# Fitting a minibinder to LSm1

A phenylalanine sits on a loop of the U6 snRNA-associated Sm-like protein LSm1 from Digenea, offering its aromatic ring to a partner. Nearby run strands rich in isoleucine, with charged residues among them. This surface is our target, and we start with an 86-residue minibinder.

Target sequence: MLKRTYPGSASLFQDIGKKMIIYLRDSHIYIGYLRIIDQFGNIVIHQAVERVHVGKKFCDIHRGILIIRGENIILIGEVRSDASVEETLERVSEKEIHELQAQELASRKALARKRAQLFAERGLGIPDLSDLMLDDC

Starting design: SSYIRLFIPDGGLYLMYPVDPNVTAEDVRQMRRVIRVYRRDLREARRRARGGSEAALRRVRYYERSVELHEEYLAEMERRVAAAAQ

Here is the predicted structure of the unmutated complex.
Amino acid sequence: MLKRTYPGSASLFQDIGKKMIIYLRDSHIYIGYLRIIDQFGNIVIHQAVERVHVGKKFCDIHRGILIIRGENIILIGEVRSDASVEETLERVSEKEIHELQAQELASRKALARKRAQLFAERGLGIPDLSDLMLDDC
Amino acid sequence: SSYIRLFIPDGGLYLMYPVDPNVTAEDVRQMRRVIRVYRRDLREARRRARGGSEAALRRVRYYERSVELHEEYLAEMERRVAAAAQ
Repeated sequence: MLKRTYPGSASLFQDIGKKMIIYLRDSHIYIGYLRIIDQFGNIVIHQAVERVHVGKKFCDIHRGILIIRGENIILIGEVRSDASVEETLERVSEKEIHELQAQELASRKALARKRAQLFAERGLGIPDLSDLMLDDC
Repeated sequence: SSYIRLFIPDGGLYLMYPVDPNVTAEDVRQMRRVIRVYRRDLREARRRARGGSEAALRRVRYYERSVELHEEYLAEMERRVAAAAQ
């Protein structure tokens, strides 16, 4: 067996073949078997599911084989058992989780519109555009 | 279980877990999609290396080897699927 000398990736190399949970920068969560790792931290996982959450409800959606770019990973860990996720979260169907996502998005859009209306009524315009346009000089 | 560990001469280490004996035709199709991603990265690396930068040329060699290794992995997957069909 070749020795691993690369800091930062040493525990990941020891995890080859294990079932892993991966949290991405865009808030996607994947669970699958770690099959391929390269030196940039890109990984290929097999038998992958995407875990989607809305509130205390979740669904695992089958994805199969995925490549995940190392720059997109914020956290990766081993899944050692099917322990206790259902003790704290309710599993629902793919249809239901997508309906809940749509409801949550619609609620956020309605709030954003109401906030924009209130800002317009008070003469504030788009909040603090000078900060958005700043080069801080 | 055992796994393939590969040393890439430009300082990279590549780790590939042995192909699952239960691999399916759908797995093969999905792995072809993964290889297309690596081939896209290789094309981009070659474009960026047109200026002759030594660092950019090392990156090209890395992706060339990476594509080769992934294609070898896919070939083993294909052999297992073919064998299971007989």

Every structure and outcome here is computed, and none is measured in the lab.

In the starting model, the binder's second strand and the following loop pair with the target backbone at I37 and R35. Its first helix lies across target I65 and I67, while its second reaches I36, H46 and that loop phenylalanine, F40. All mutations are in the binder, and each mutant is built from the best design so far and compared with it.

## 1. D27K and V34I

Problem: Is the mutant with D27K and V34I predicted to bind better, worse or about the same?

Solution: Worse, so we keep the starting design. In the first helix, D27 rests against target I65 and V34 against target I67. Lysine reverses a charge, and isoleucine adds a carbon to an existing hydrophobic contact. The mutant cannot be placed reliably on the target, so its new contacts are unknown.

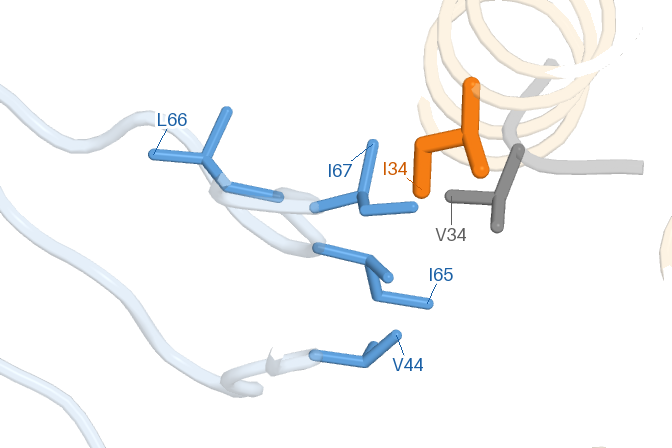
V34I, with the old side chain in gray, the new one in orange, and target V44, I65, L66 and I67 in blue. These views use one predicted model apiece and draw its polar contacts as dashes; the text goes by what most predictions agree on, which may be fewer bonds.

## 2. R5Y and D20E

Problem: Would adopting R5Y and D20E improve predicted binding?

Solution: No, it is a setback. R5, in the first strand, has no consistent target contact, while loop residue D20 forms a salt bridge with target R35. Glutamate keeps the charge but reaches farther, which may suit the bridge less well. No dependable complex emerges to test that idea.

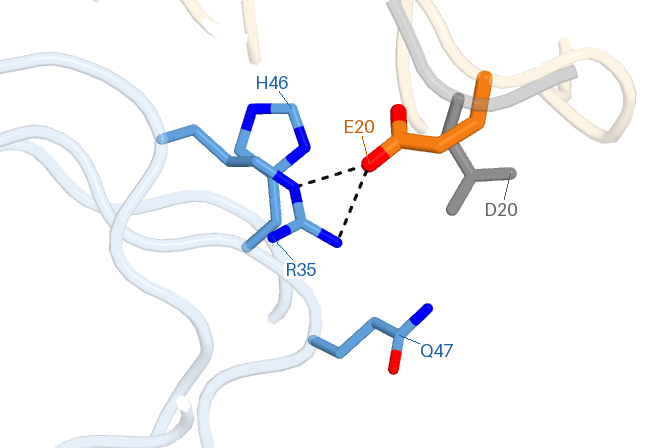
D20E beside target R35, H46 and Q47.

## 3. R5L and Y73I

Problem: Do R5L and Y73I make the binder less effective in the prediction?

Solution: Yes, less effective. Y73, in the second helix, lies against target I36 and H46. Isoleucine is hydrophobic but lacks the ring's reach and flat face. The mutant's position is uncertain, and removing the charge of R5 could also contribute.

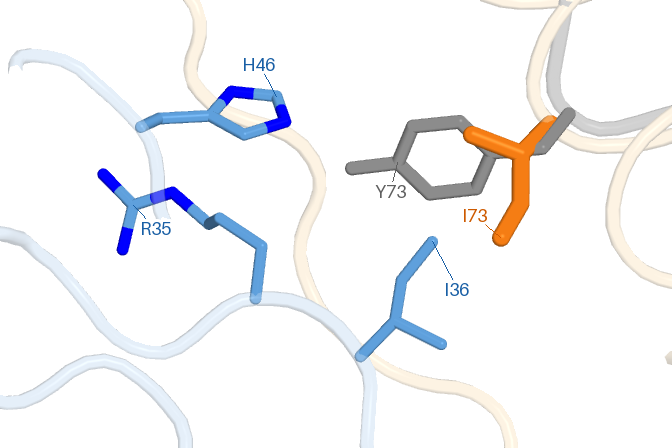
Y73I overlaid on the earlier design's pose, with target R35, I36 and H46.

## 4. R5M and D20T

Problem: How do R5M and D20T rate for predicted binding: better, worse or equivalent?

Solution: Worse. Threonine is neutral, so it cannot replace the salt bridge from D20 to target R35. That is a plausible cost, but R5 loses its charge too, and the mutant finds no convincing fit.

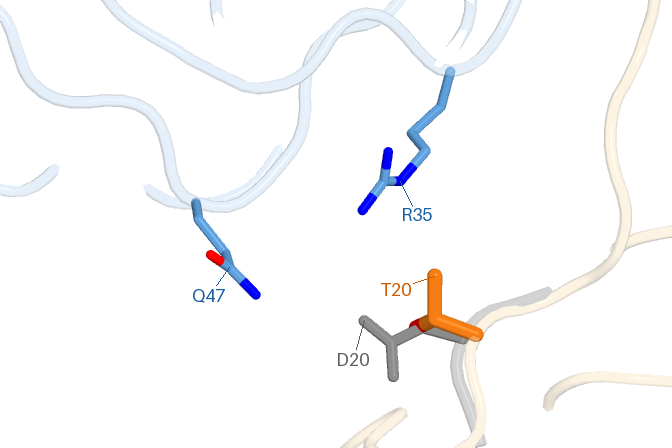
D20T superimposed on the earlier design's pose, near target R35 and Q47.

## 5. L13Y and L15N

Problem: Would trading the best design so far for the L13Y and L15N mutant improve modelled binding?

Solution: No, it is a step back. Both second-strand leucines touch target F13, and L15 also meets target I16 and I37, pairing with the backbone of I37. The new arrangement is unresolved, but polar asparagine probably suits this oily patch poorly, and tyrosine adds bulk beside it.

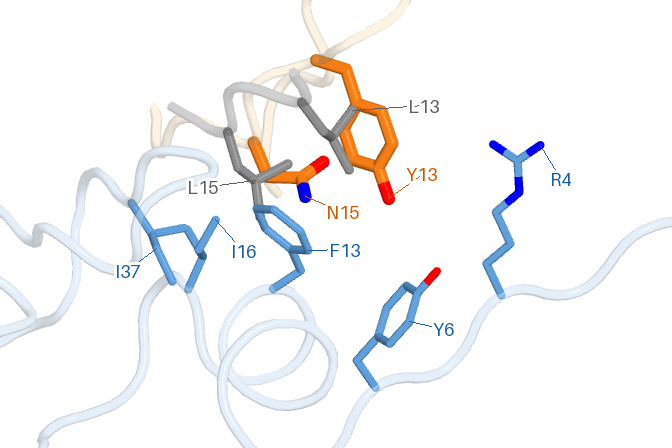
L15N and L13Y with target R4, Y6, F13, I16 and I37.

## 6. D41E and M77E

Problem: Are D41E and M77E expected to weaken binding?

Solution: Yes, they are. D41, in the first helix, forms a salt bridge with target R69, while M77, in the second, only grazes target I65. One mutation lengthens the bridging side chain, and the other puts a charge near a hydrophobic surface. Either might hurt, and there is no trustworthy pose to inspect.

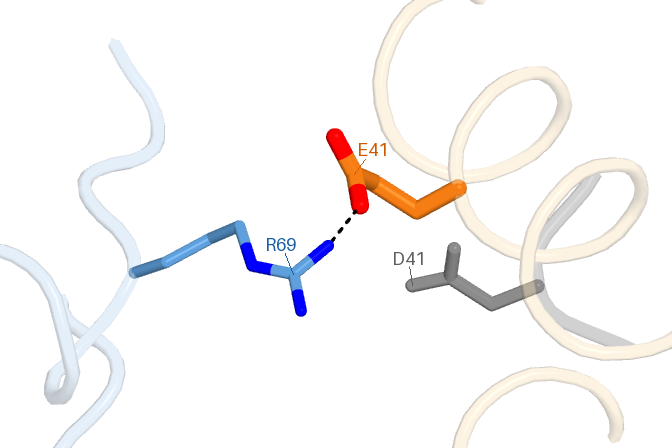
D41E next to target R69.

## 7. R5Q and Q30R

Problem: Do R5Q and Q30R give a better, worse or equivalent predicted binder?

Solution: A worse one. Q30, in the first helix, hydrogen-bonds to the target backbone at R63 and I65. Arginine is longer and brings positive charge near target R63, so it may not reproduce those bonds. The mutant's contacts remain undetermined, and R5Q may share the blame.

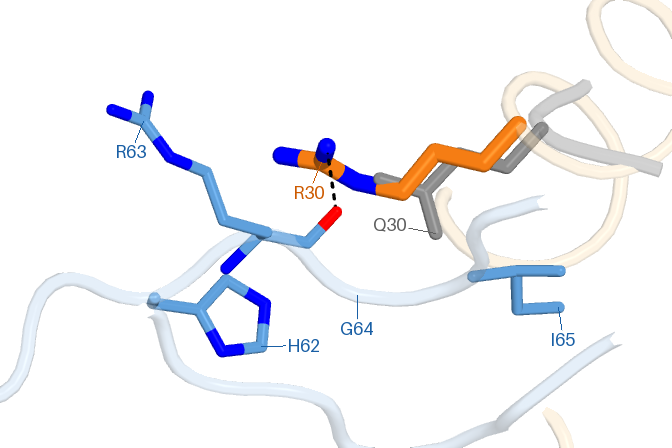
Q30R alongside target H62, R63, G64 and I65.

## 8. Y17M and V37A

Problem: Would switching to Y17M and V37A strengthen predicted binding?

Solution: No, the design loses ground. Loop residue Y17 covers target I16, G17 and R35 and pairs with the R35 backbone, while V37, in the first helix, touches target I67. Losing the ring and trimming the valine probably reduce packing, although no clear binding mode is available to show it.

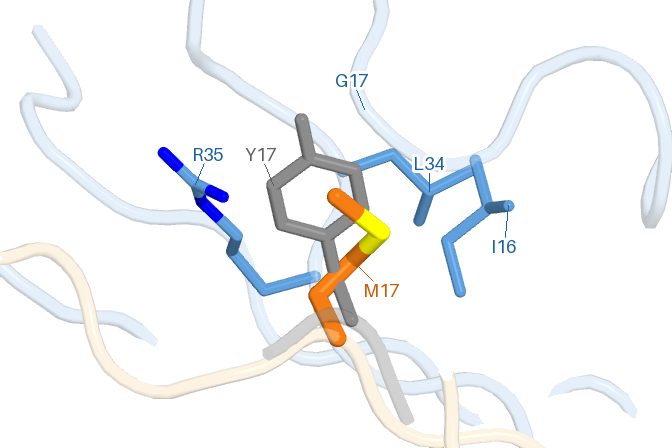
Y17M among target I16, G17, L34 and R35.

## 9. Q30M and Y73Q

Problem: Do Q30M and Y73Q leave the binder less effective in the model?

Solution: Yes, less effective. Methionine cannot make the side-chain hydrogen bonds that Q30 offers the target backbone, and glutamine removes the ring that Y73 sets against target I36 and H46. Both are plausible mismatches, but where this mutant would sit is unclear.

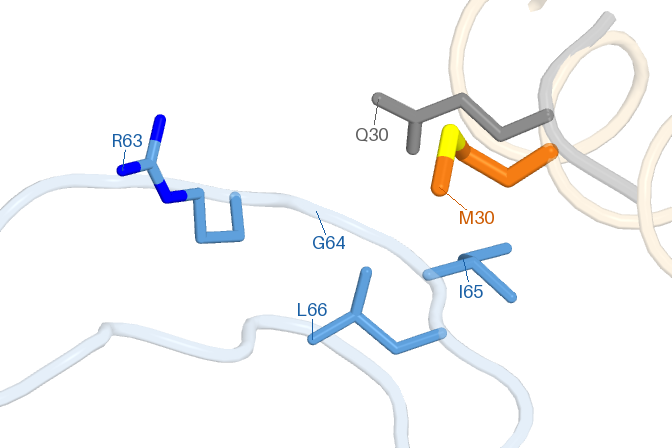
Q30M laid onto the earlier design's pose, with target R63, G64, I65 and L66.

## 10. D41E and R59H

Problem: With D41E and R59H, is computed binding better, worse or unchanged?

Solution: Worse. R59, in the second helix, leans on target F40, which the shorter histidine may struggle to reach. D41E again lengthens the partner of target R69. Its recurrence makes it a suspect, but it is never tested alone, and this complex is too uncertain to interpret.

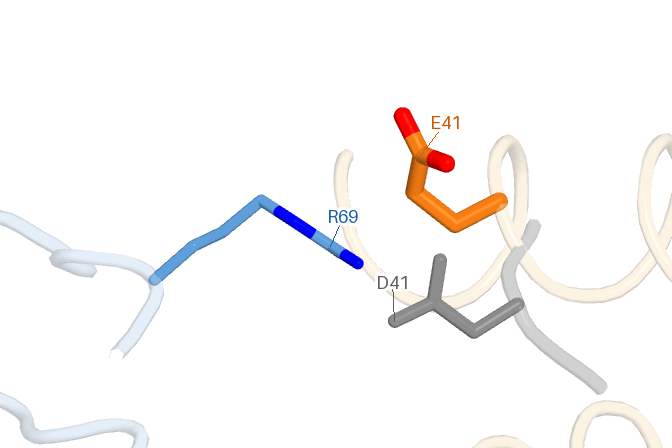
D41E shown with target R69.

## 11. R5L and Y17M

Problem: Would taking on R5L and Y17M improve our predicted binder?

Solution: No, this is a setback, and the starting design stays. Methionine removes the ring that covers target I16, G17 and R35, and the mutant has no well-defined placement. R5 might matter for the binder's own fold, but every change there comes with an interface mutation, so we cannot tell.

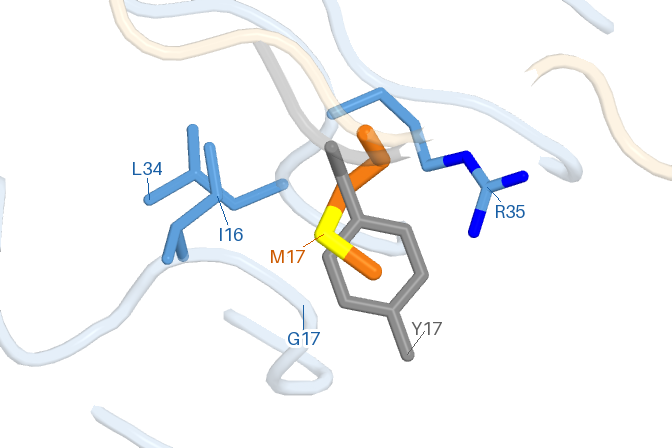
Y17M near target I16, G17, L34 and R35.

## 12. M31F and S66A

Problem: Do M31F and S66A make predicted binding less effective?

Solution: No, far more effective, and both mutations are carried forward. M31, in the first helix, only brushes target I36, whereas F31 settles against both I36 and I65. Binder V34 also gains a contact with target V44. The larger, rigid ring plausibly fills space between hydrophobic side chains.

Position 66, in the second helix, has no lasting target contact before or after. Alanine favors helices more than serine does, however, so it may contribute indirectly.

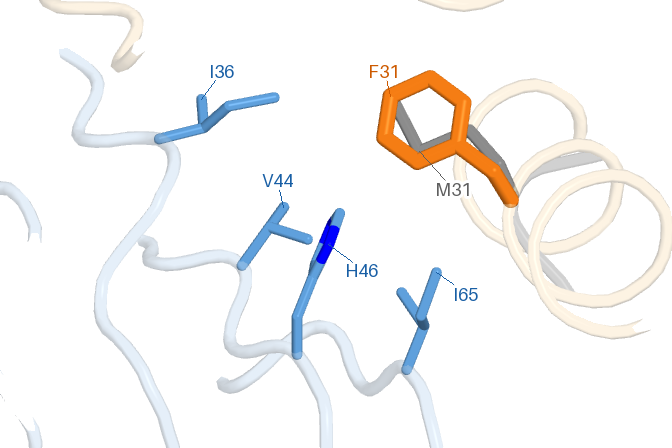
M31F with target I36, V44, H46 and I65.

## 13. M16N and D20K

Problem: Is the M16N and D20K mutant a better, worse or equivalent binder by prediction?

Solution: Far worse, so neither mutation is kept. M16, in the second strand, rests on target I36, where asparagine would be shorter and polar. D20K replaces the salt bridge partner of target R35 with a like charge. No reliable pose emerges, but the losses with glutamate, threonine and lysine all fit a preference for aspartate at position 20.

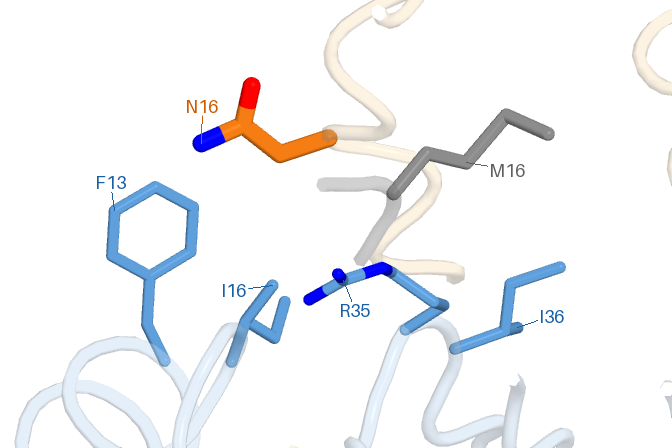
M16N beside target F13, I16, R35 and I36.

## 14. P9I and H70L

Problem: Would replacing the best design so far with the P9I and H70L mutant improve predicted binding?

Solution: Yes, by a large margin, and this becomes the best design so far. Position 9, in the first strand, makes no regular target contact as proline or isoleucine. In the second helix, H70 sits against target I36, while L70 only skims it.

The contacts do not explain the gain. Isoleucine suits a strand better than proline, and leucine suits a helix, so either might help the binder's own fold.

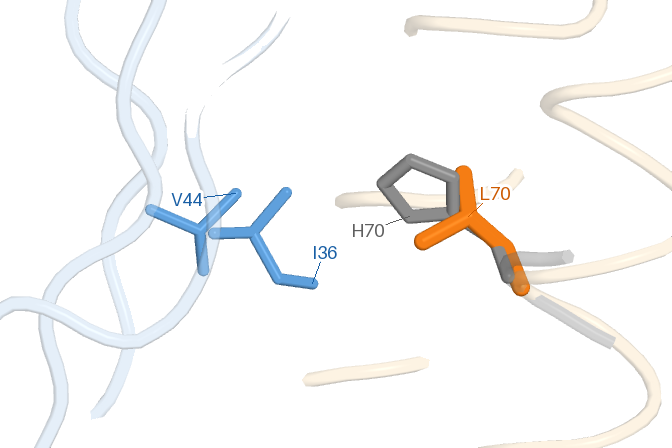
H70L near target I36 and V44.

## 15. L15W and Y17W

Problem: Are L15W and Y17W predicted to make the binder less effective?

Solution: Yes, far less, and both are dropped. W15 keeps the contacts with target F13 and I37, including the backbone pairing, but loses I16. W17 retains the tyrosine's contacts with target I16, G17 and R35. So modest a change hardly explains so large a loss, though the bulky rings may fit awkwardly.

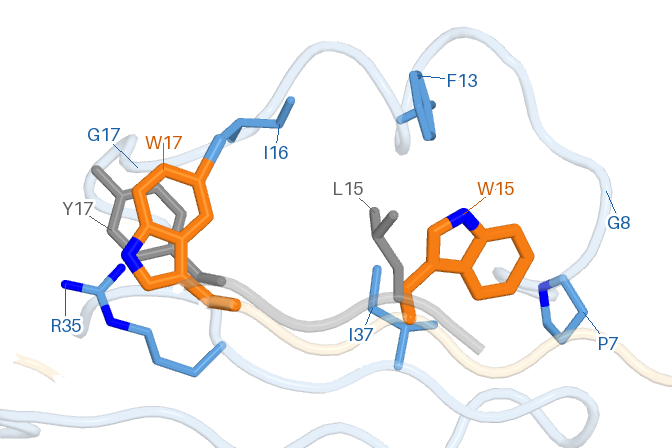
L15W and Y17W with target residues including F13, I16, G17, R35 and I37.

## 16. R59V and Y62N

Problem: Do R59V and Y62N leave modelled binding better, worse or level?

Solution: Far worse, so the best design so far stands. In its second helix, R59 and Y62 both touch target F40, and Y62 also meets target D38 and Q39, hydrogen-bonding to the Q39 backbone. V59 loses steady contact, while N62 touches and hydrogen-bonds to Q39 alone.

Elsewhere, binder Y14 gains a hydrogen bond to target Q39 but leaves I36, and binder Y38 gains packing against target D38. These additions apparently cannot make up for the lost hydrophobic contacts.

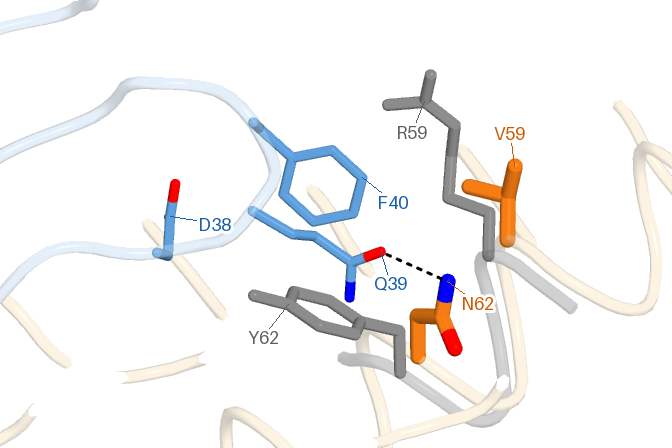
Y62N and R59V with target D38, Q39 and F40.

## 17. V37Y and Y62H

Problem: Would moving to V37Y and Y62H improve expected binding?

Solution: No, it is a large setback, and neither is kept. Y37 still touches target I67 and adds packing and a hydrogen bond with R69. H62 touches target Q39 and F40 and hydrogen-bonds to Q39, but loses D38. Both replacements of Y62 give up that contact, hinting that tyrosine's reach matters, though the extra bulk at position 37 could also be responsible.

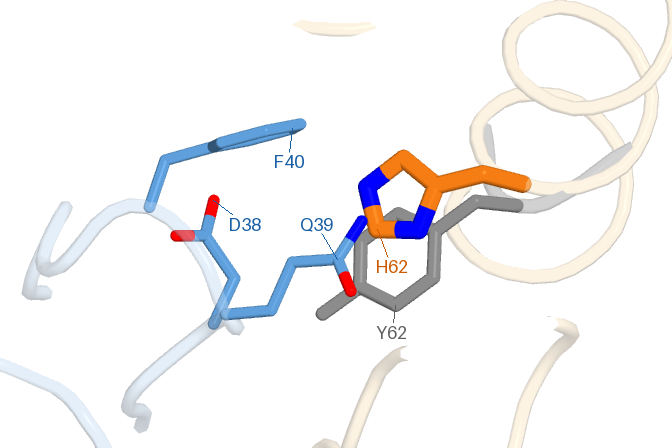
Y62H beside target D38, Q39 and F40.

## What this target wants

The best design overall carries P9I, M31F, S66A and H70L. It is predicted to bind far better than the start, and its interface is modelled with confidence.

Final design: SSYIRLFIIDGGLYLMYPVDPNVTAEDVRQFRRVIRVYRRDLREARRRARGGSEAALRRVRYYERAVELLEEYLAEMERRVAAAAQ

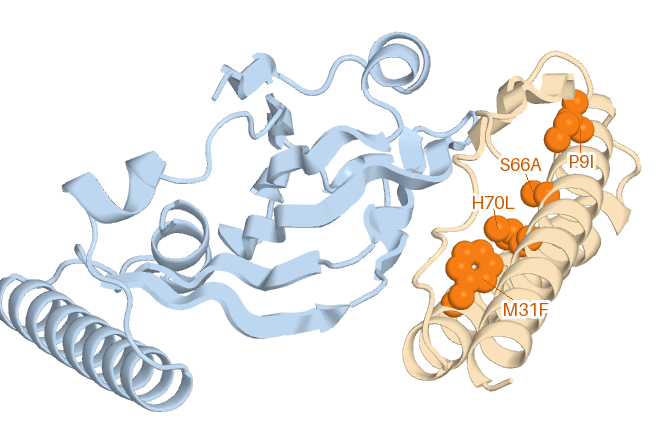
The whole final complex, with the target in pale blue, the binder in pale orange and the side chains that differ from the start as orange spheres.

The predictions favor a binder strand that pairs with the target backbone and covers target F13, I16, I36 and I37 with hydrophobic side chains. Here that means leucines at 13 and 15, methionine at 16, and tyrosines at 14 and in the adjoining loop at 17.

In the first helix, they favor phenylalanine at 31 against target I36 and I65, with compact valines at 34 and 37 over target I67. In the second, long or aromatic side chains carry the contacts: R59, Y62 and Y63 meet target F40, and Y73 meets target H46. Binder I9, A66 and L70 make little or no contact and may support the fold.

The favored polar residues have specific partners. Binder D20 and D41 pair with target R35 and R69, binder Q30 bonds to the target backbone at R63 and I65, and binder Y38 bonds to target D38.

Because the mutations come in pairs, preferences at single positions remain inferences. Still, the predictions argue against putting small polar residues on the hydrophobic strand, enlarging 15 and 17 together to tryptophan, altering Q30 or the bridging aspartates, and shortening the side chains around target F40, even when a new hydrogen bond comes in return.